# Fitting a helical minibinder to an ascorbate-specific EIIA protein

How can a helix cover oily side chains while also satisfying the charges and backbone groups among them? That is the problem posed by this site on the ascorbate-specific PTS system EIIA component from Lactobacillales.

The target sequence: MIKELLSLDNIQLGVDVDNWKEAIEVAAQPLLEKGVITRDYVNAMVESVIKFGAYIVIGPGLALAHARPEDGANELGLSITTLKTPVNFGSVDNDPVKIIFCLAAVDSHSHLDVMQAIVRLLYKPGRIEELSKSETKEELVSKLFNEE

The starting minibinder, 74 residues long: NNHEGETEEERQERRIKMRLLIPFIVMQIEDDDDEGLSEEELEENKKLIAAMIKDPDNVEEPAEKLLEFIKKYQ

Co-folded model of the target and the binder:
């Protein structure tokens, strides 16, 4: 599922941002540029974190940026962004964030399925640190799916 | 308390899995807010979400309260 969603041009390595809002906006760019999501969807992701806190930081160094399908998701899509300098979202246990997945789905069931699939790949200690050191997109994909 | 004896790896896995409940609940609260939650209702939901974020080992009570609230708008 995740492997089929992920194109290399939706992977951004070593991105430099000043704060969590910029991190979300940058993570969204590959999907926004392709029309997978709208500007409203990007704005909804930021507003949701303002309203409810850093709930999208679901494990050490890992954020899953998303909004509701009706906020402006046109297609199923996934991007991955690694940060050159880790960024704090305000999570007590999981800051700073090193990797952001931005995900879009056309219904809530698909959102949950994609989130669960990502967690199954990444929940073990050290995975986020290992992935964040990737120097090429191909290296990141190989590490993410445990391919040599 | 119920988690005594688990390894740190097991604890991290459990806490991450529990944290995935929160995105689902937030999406449902945002649906309800589109239907016109009062400011008081929204602030109560935010407090319950904050409690789940702060203590993912003990999410049962705040999650039940949020679920009852969501059912009210169904």
């Amino acid at each position: 599922m995740i492997k089929e969603l992920l194109s290399l041009d939706n992977i951004q390595l070593g991105v430099d941002v000043d704060n969590w809002k910029e991190a979300i906006e940058v993570a969204a760019q590959p999907l926004l540029e392709k029309g997978v999501i709208t500007r409203d969807y990007v704005n909804a992701m930021v507003e949701s974190v303002i309203k409810f806190g850093a709930y999208i930081v679901i494990g050490p160094g890992l954020a899953l940026a998303h909004a509701r399908p009706e906020d402006g998701a046109n297609e199923l899509g996934l991007s991955i962004t690694t940060l050159k300098t880790p960024v704090n979202f305000g999570s007590v246990d999981n800051d700073p964030v090193k990797i952001i997945f931005c995900l879009a789905a056309v219904d809530s069931h698909s959102h949950l399925d994609v989130m669960q699939a990502i967690v199954r790949l990444l929940y073990k200690p050290g995975r986020i640190e290992e992935l964040s050191k990737s120097e090429t997109k191909e290296e990141l994909v190989s590490k993410l799916f445990n391919e040599e | 308390n119920n988690h005594e004896g688990e390894t740190e790896e097991e604890r991290q896995e459990r806490r991450i899995k529990m944290r995935l409940l929160i995105p689902f609940i937030v999406m449902q609260i945002e649906d309800d807010d589109d239907e016109g939650l009062s400011e008081e209702e929204l602030e109560e939901n935010k407090k319950l979400i904050a409690a789940m974020i702060k203590d993912p080992d003990n999410v049962e009570e705040p999650a039940e309260k949020l679920l009852e609230f969501i059912k009210k708008y169904q």

Nothing here is assayed; all structures and effects on binding are computed predictions. Each candidate makes one or more swaps in the parent sequence, meaning the best binder so far, and replaces it only by outperforming it.

## 1. R19M

True or false: R19M, in the binder's first helix, weakens binding. False; predicted binding is about the same, so the parent sequence stays. Methionine gives up arginine's salt bridge to target D93 but still touches target I58, suggesting that this bridge is dispensable.

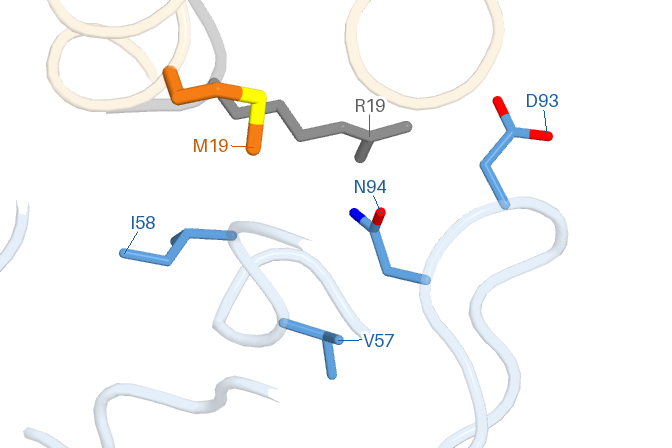
R19M near target I58 and D93, with the old side chain gray, the new one orange and target residues blue. Only one of the repeated predictions is pictured each time, with dashes for its possible hydrogen bonds; the text goes by what most predictions agree on, which may be fewer bonds.

## 2. D33T, D34S and I53F

Could D33T and D34S in the first helix, with I53F in the second, cost the binder some grip? Yes, the predicted grip loosens. Salt bridges to target K51 and R68 disappear, while phenylalanine keeps target Y55 and adds V57. The lost bridges may outweigh that gain, but no swap is tested separately.

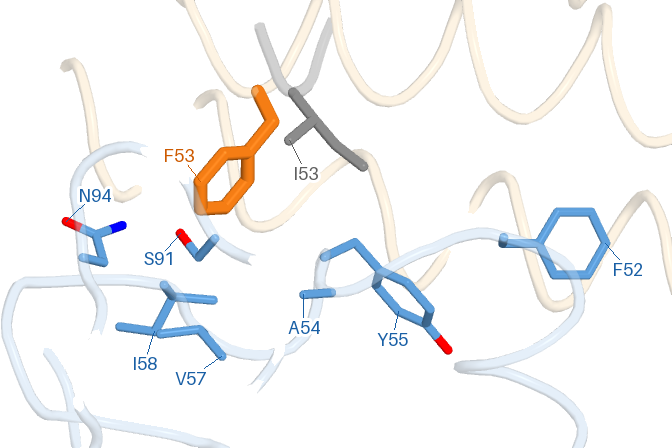
I53F beside target Y55 and V57.

## 3. V26Q

Can you tell whether V26Q gives the target a stronger partner? No, a far weaker one is predicted. This first-helix valine rests against target F52 and Y55, and with glutamine no reliable bound arrangement emerges. A longer, polar side chain probably suits those aromatic rings poorly.

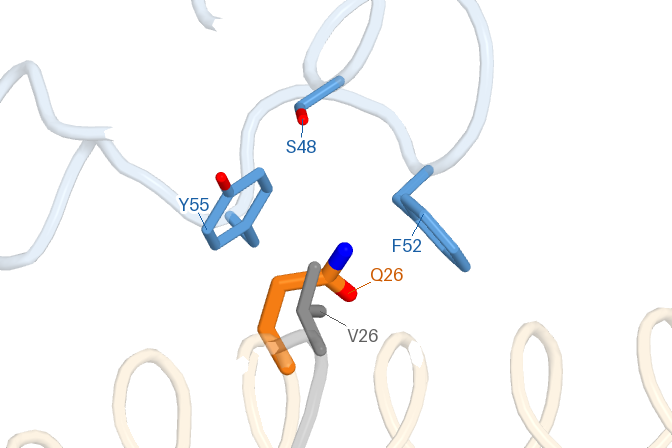
V26Q with target S48, F52 and Y55.

## 4. R19H, I22W and E30R

True or false: R19H, I22W and E30R together weaken binding. True, and the predicted loss is large. In the parent sequence, these first-helix positions meet target residues including I58, Y55 and R68, respectively; the candidate cannot be placed with confidence. Replacing E30's salt bridge to target R68 with repulsion is one plausible cause, though any of the swaps could contribute.

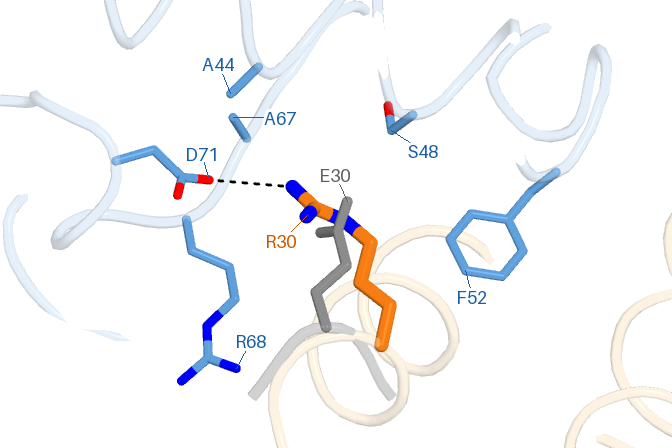
E30R near target S48, F52 and R68.

## 5. E13L

Could E13L loosen the binder's hold? No, the modelled hold is much as before. Both glutamate and leucine lie against target Y123 from the first helix, so this contact seems not to need a charge.

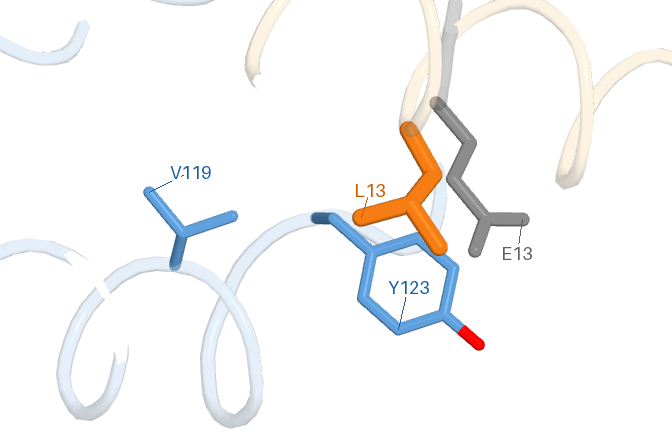
E13L beside target V119 and Y123.

## 6. P23N

Would you expect P23N to make a stronger partner? Yes, a far stronger one is predicted, and it becomes the parent sequence. Asparagine keeps proline's contacts with target Y55, H66 and M115, adding hydrogen bonds to H66 and the Y55 backbone. These bonds probably help, as may removing a proline from the first helix. Binder E8 and Q12 also gain contacts.

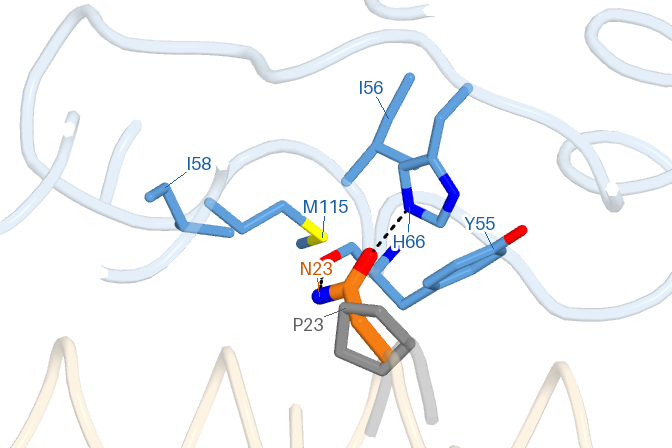
P23N among target Y55, H66 and M115.

## 7. Q12I

True or false: with Q12I, the binder falls behind the parent sequence. True, it is predicted to bind less well. This first-helix glutamine touches target P60 and P125 and hydrogen-bonds to the Y123 backbone. Isoleucine retains only P125, and its lack of a polar tip may explain the decline.

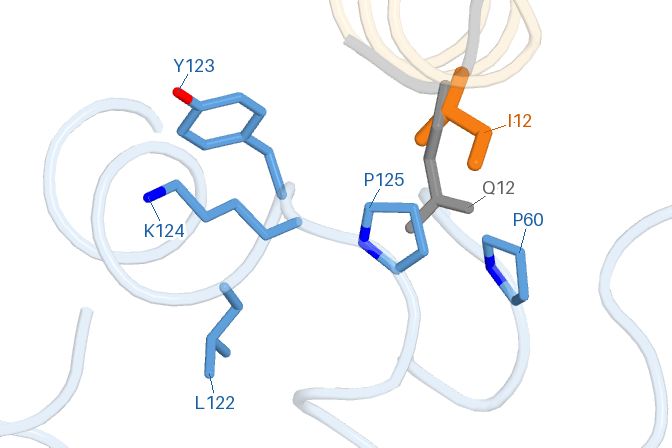
Q12I near target P60, Y123 and P125.

## 8. I22L

Might I22L cost some grip? No, the computed grip tightens, and the swap is carried forward. Both isomers contact target Y55 from the first helix, but binder R19 now reaches that ring too, and binder I53 meets target G53. Leucine's shape and greater comfort in helices may improve the fit.

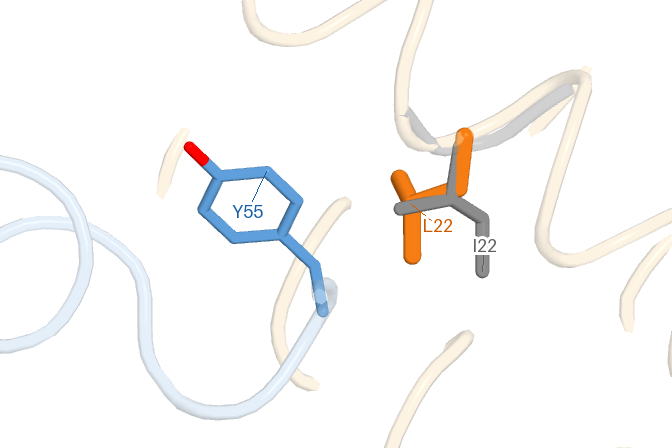
I22L beside target Y55.

## 9. F24M

Does F24M offer the target a stronger partner? No, an equivalent one is predicted. Either side chain touches target L112 from the first helix, suggesting that an aromatic ring is unnecessary here.

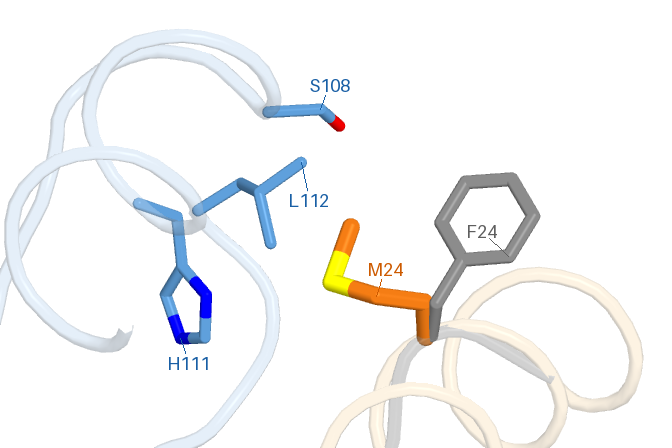
F24M near target H111 and L112.

## 10. I16M

True or false: I16M weakens binding. False; the candidate is expected to bind about as well. Methionine, nonpolar like isoleucine, covers the same target patch of I58, G59, V119 and Y123, although its first-helix neighbor R19 loses touch with target Y55.

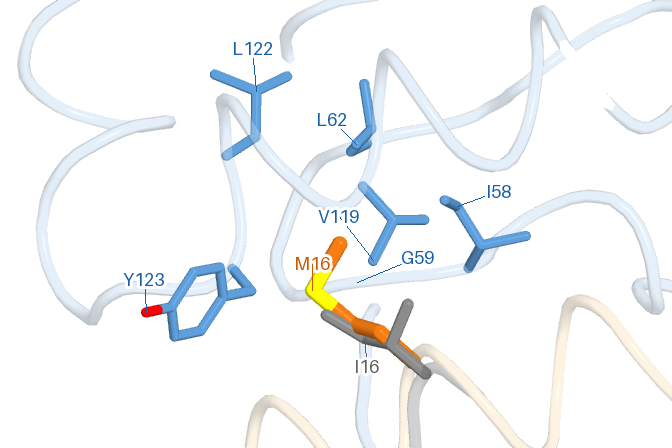
I16M among target I58, G59, V119 and Y123.

## 11. R15E

Could R15E weaken the binder's grip? Yes, the predicted grip loosens sharply. This first-helix arginine forms a salt bridge with D93 in a target loop. Glutamate puts a negative charge beside that aspartate, presumably turning attraction into repulsion, and several contacts elsewhere vanish too.

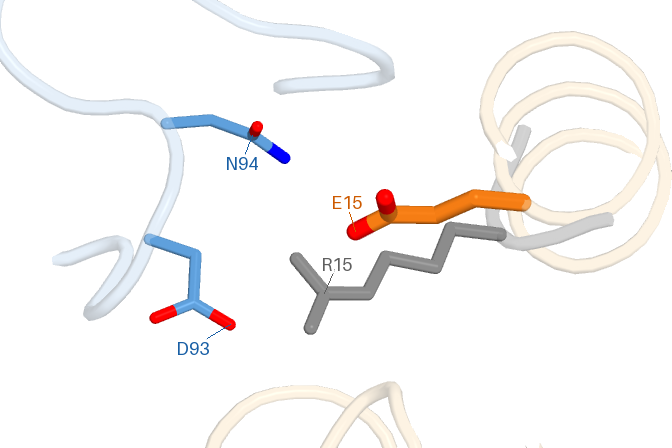
R15E near target D93 and N94.

## 12. R19M

Can you judge whether R19M makes a stronger partner of the current parent sequence? No, the prediction is again a tie. Methionine retains target Y55 and I58 but forfeits the D93 salt bridge and a hydrogen bond to the V57 backbone. Nonpolar contact may compensate.

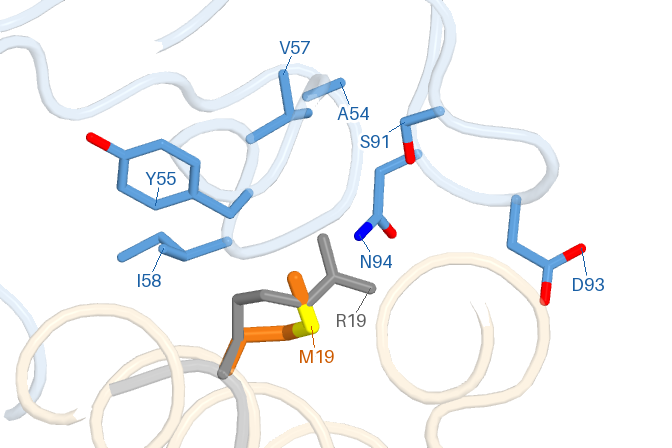
R19M with target Y55, V57, I58 and D93.

## 13. I49V

True or false: I49V, in the second helix, impairs binding. False; modelled binding holds steady. The smaller valine still reaches target F52, which apparently suffices, even as binder L42 loses contact with target K51.

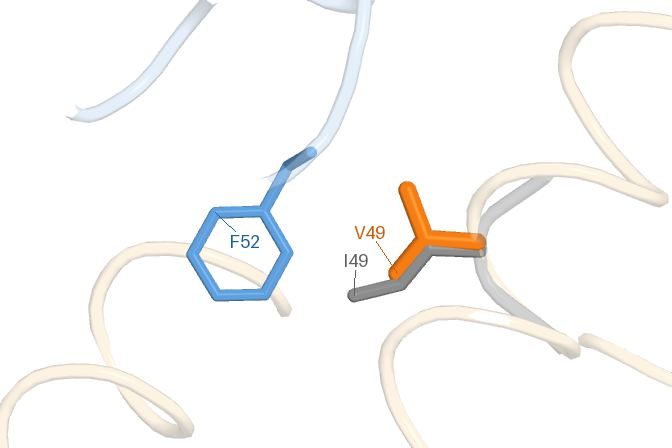
I49V beside target F52.

## 14. R19K

Might R19K cost the binder some of its hold? No, the predicted hold is about the same. Lysine preserves contact with target I58 and the D93 salt bridge, while losing Y55 and the V57 backbone bond. Arginine, methionine and lysine all reach I58, perhaps explaining their equivalence.

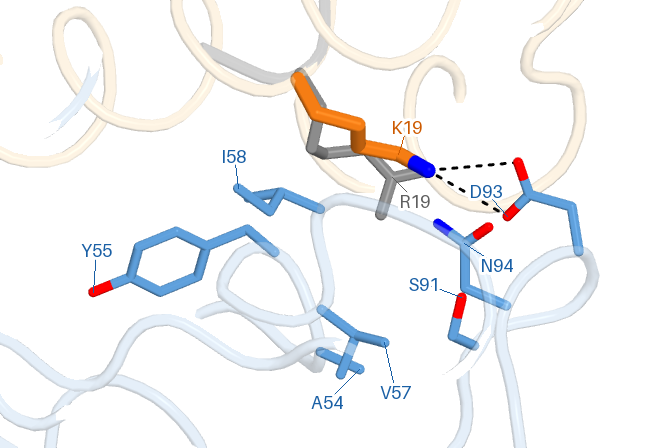
R19K near target Y55, I58 and D93.

## 15. R15K

Would R15K give the target a stronger partner? No, a far weaker one is computed. Lysine still bridges to target D93, so that contact alone cannot explain the result. Binder E8 and E9 lose contacts along target Y123 to P125, hinting that arginine's reach and shape help position the helix.

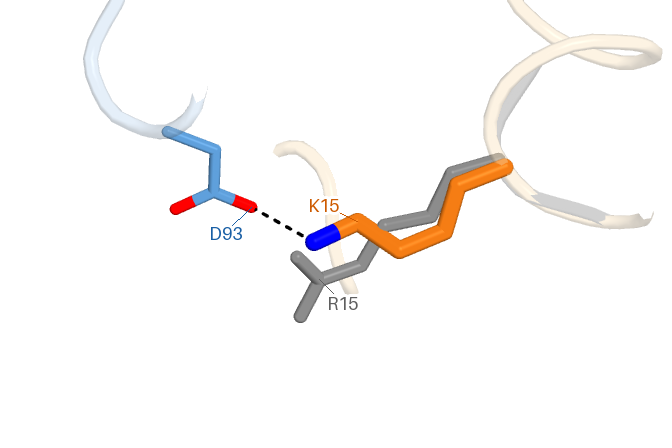
R15K beside target D93.

## 16. N23F

True or false: N23F leaves the binder worse off. True, predicted binding falls steeply. Phenylalanine adds contacts with target I58 and L64 but loses the hydrogen bonds to H66 and the Y55 backbone. Proline lacks them too, which suggests that they matter more than bulk.

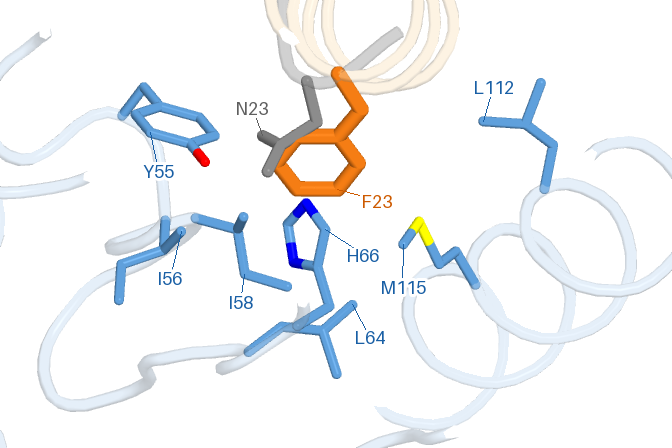
N23F among target Y55, I58, L64 and H66.

## 17. I16M, R19M and D32L

Could I16M, R19M and D32L together cost some grip? No, the predicted grip tightens, and all three enter the parent sequence. Binder M16 keeps isoleucine's contacts, M19 keeps target Y55 and I58 while shedding arginine's polar bonds, and binder L20 gains target I58. Position 32, also in the first helix, makes no lasting target contact either way. Neither methionine helps alone and D32L is untested alone, so the credit belongs to the combination.

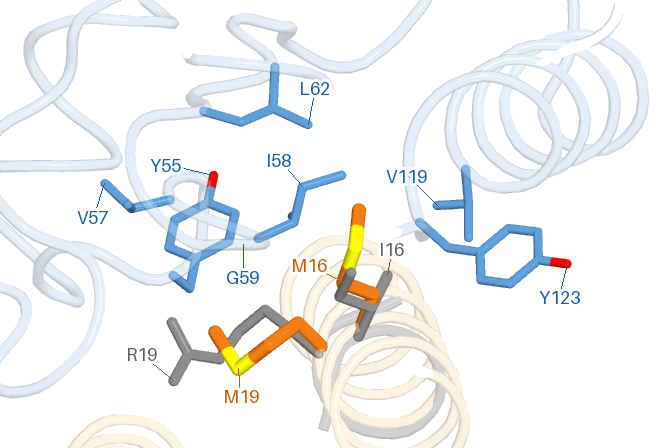
I16M and R19M near target Y55, I58, V119 and Y123.

## 18. F24M

Do you think F24M strengthens this new parent sequence? No, predicted binding is equivalent, and the swap is left out. Here phenylalanine has no persistent target contact, whereas methionine reaches target L112 and M115. Extra contact need not bring an advantage.

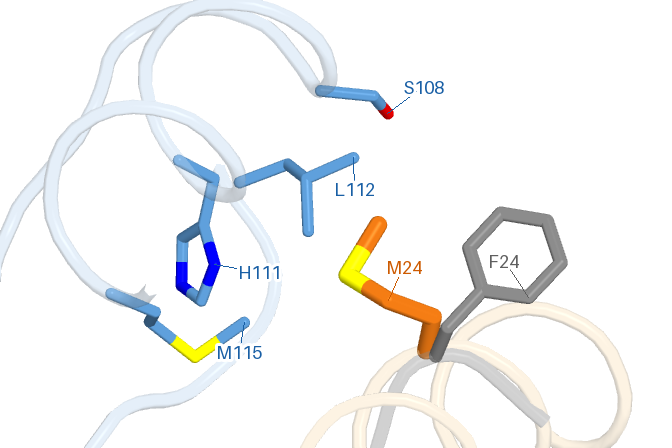
F24M beside target L112 and M115.

## 19. I49R

True or false: with I49R, the binder no longer matches the parent sequence. True, it is predicted to bind far less well. Arginine still touches target F52, but binder L42 loses target K51 and F52, and binder K46 loses K51. A long, charged side chain may unsettle the second helix where isoleucine and valine fit.

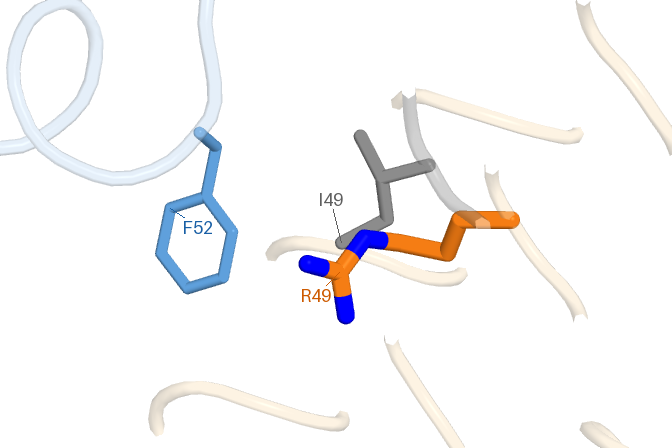
I49R next to target F52.

## What the target wants

The best design is candidate 17, which carries I16M, R19M, I22L, P23N and D32L. It is predicted to bind far better than the start, with a confidently modelled interface.

Its sequence: NNHEGETEEERQERRMKMMLLLNFIVMQIEDLDDEGLSEEELEENKKLIAAMIKDPDNVEEPAEKLLEFIKKYQ

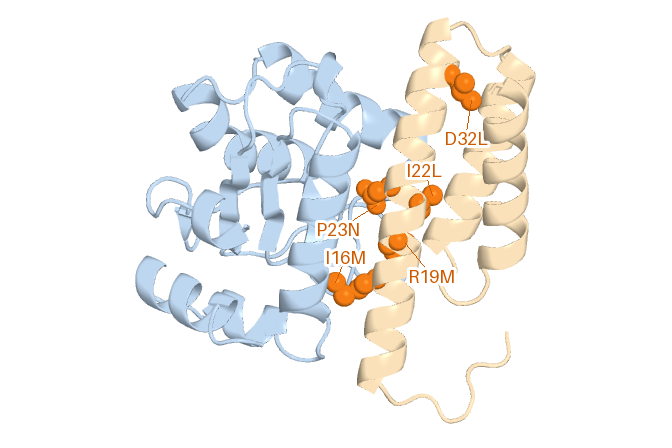
The final complex, with the target pale blue, the binder pale orange and side chains that differ from the start as orange spheres.

The predictions favor a nonpolar face with precisely placed polar groups. On the binder, that means asparagine at 23 for target H66 and the Y55 backbone, glutamine at 12 for the target Y123 backbone, and arginine specifically at 15 for target D93. Around target F52 and Y55, they favor aliphatic binder residues: leucine at 22, valine at 26, and isoleucine or valine at 49. Acidic residues at binder positions 30, 33 and 34 complement target R68 and K51, though that evidence comes from combined swaps.

Binder positions 13, 16, 19 and 24 tolerate the alternatives tried. The changes to avoid, by these predictions, are glutamate or lysine at 15, glutamine at 26, arginine at 49, and trading the hydrogen bonds at 12 or 23 for a nonpolar side chain.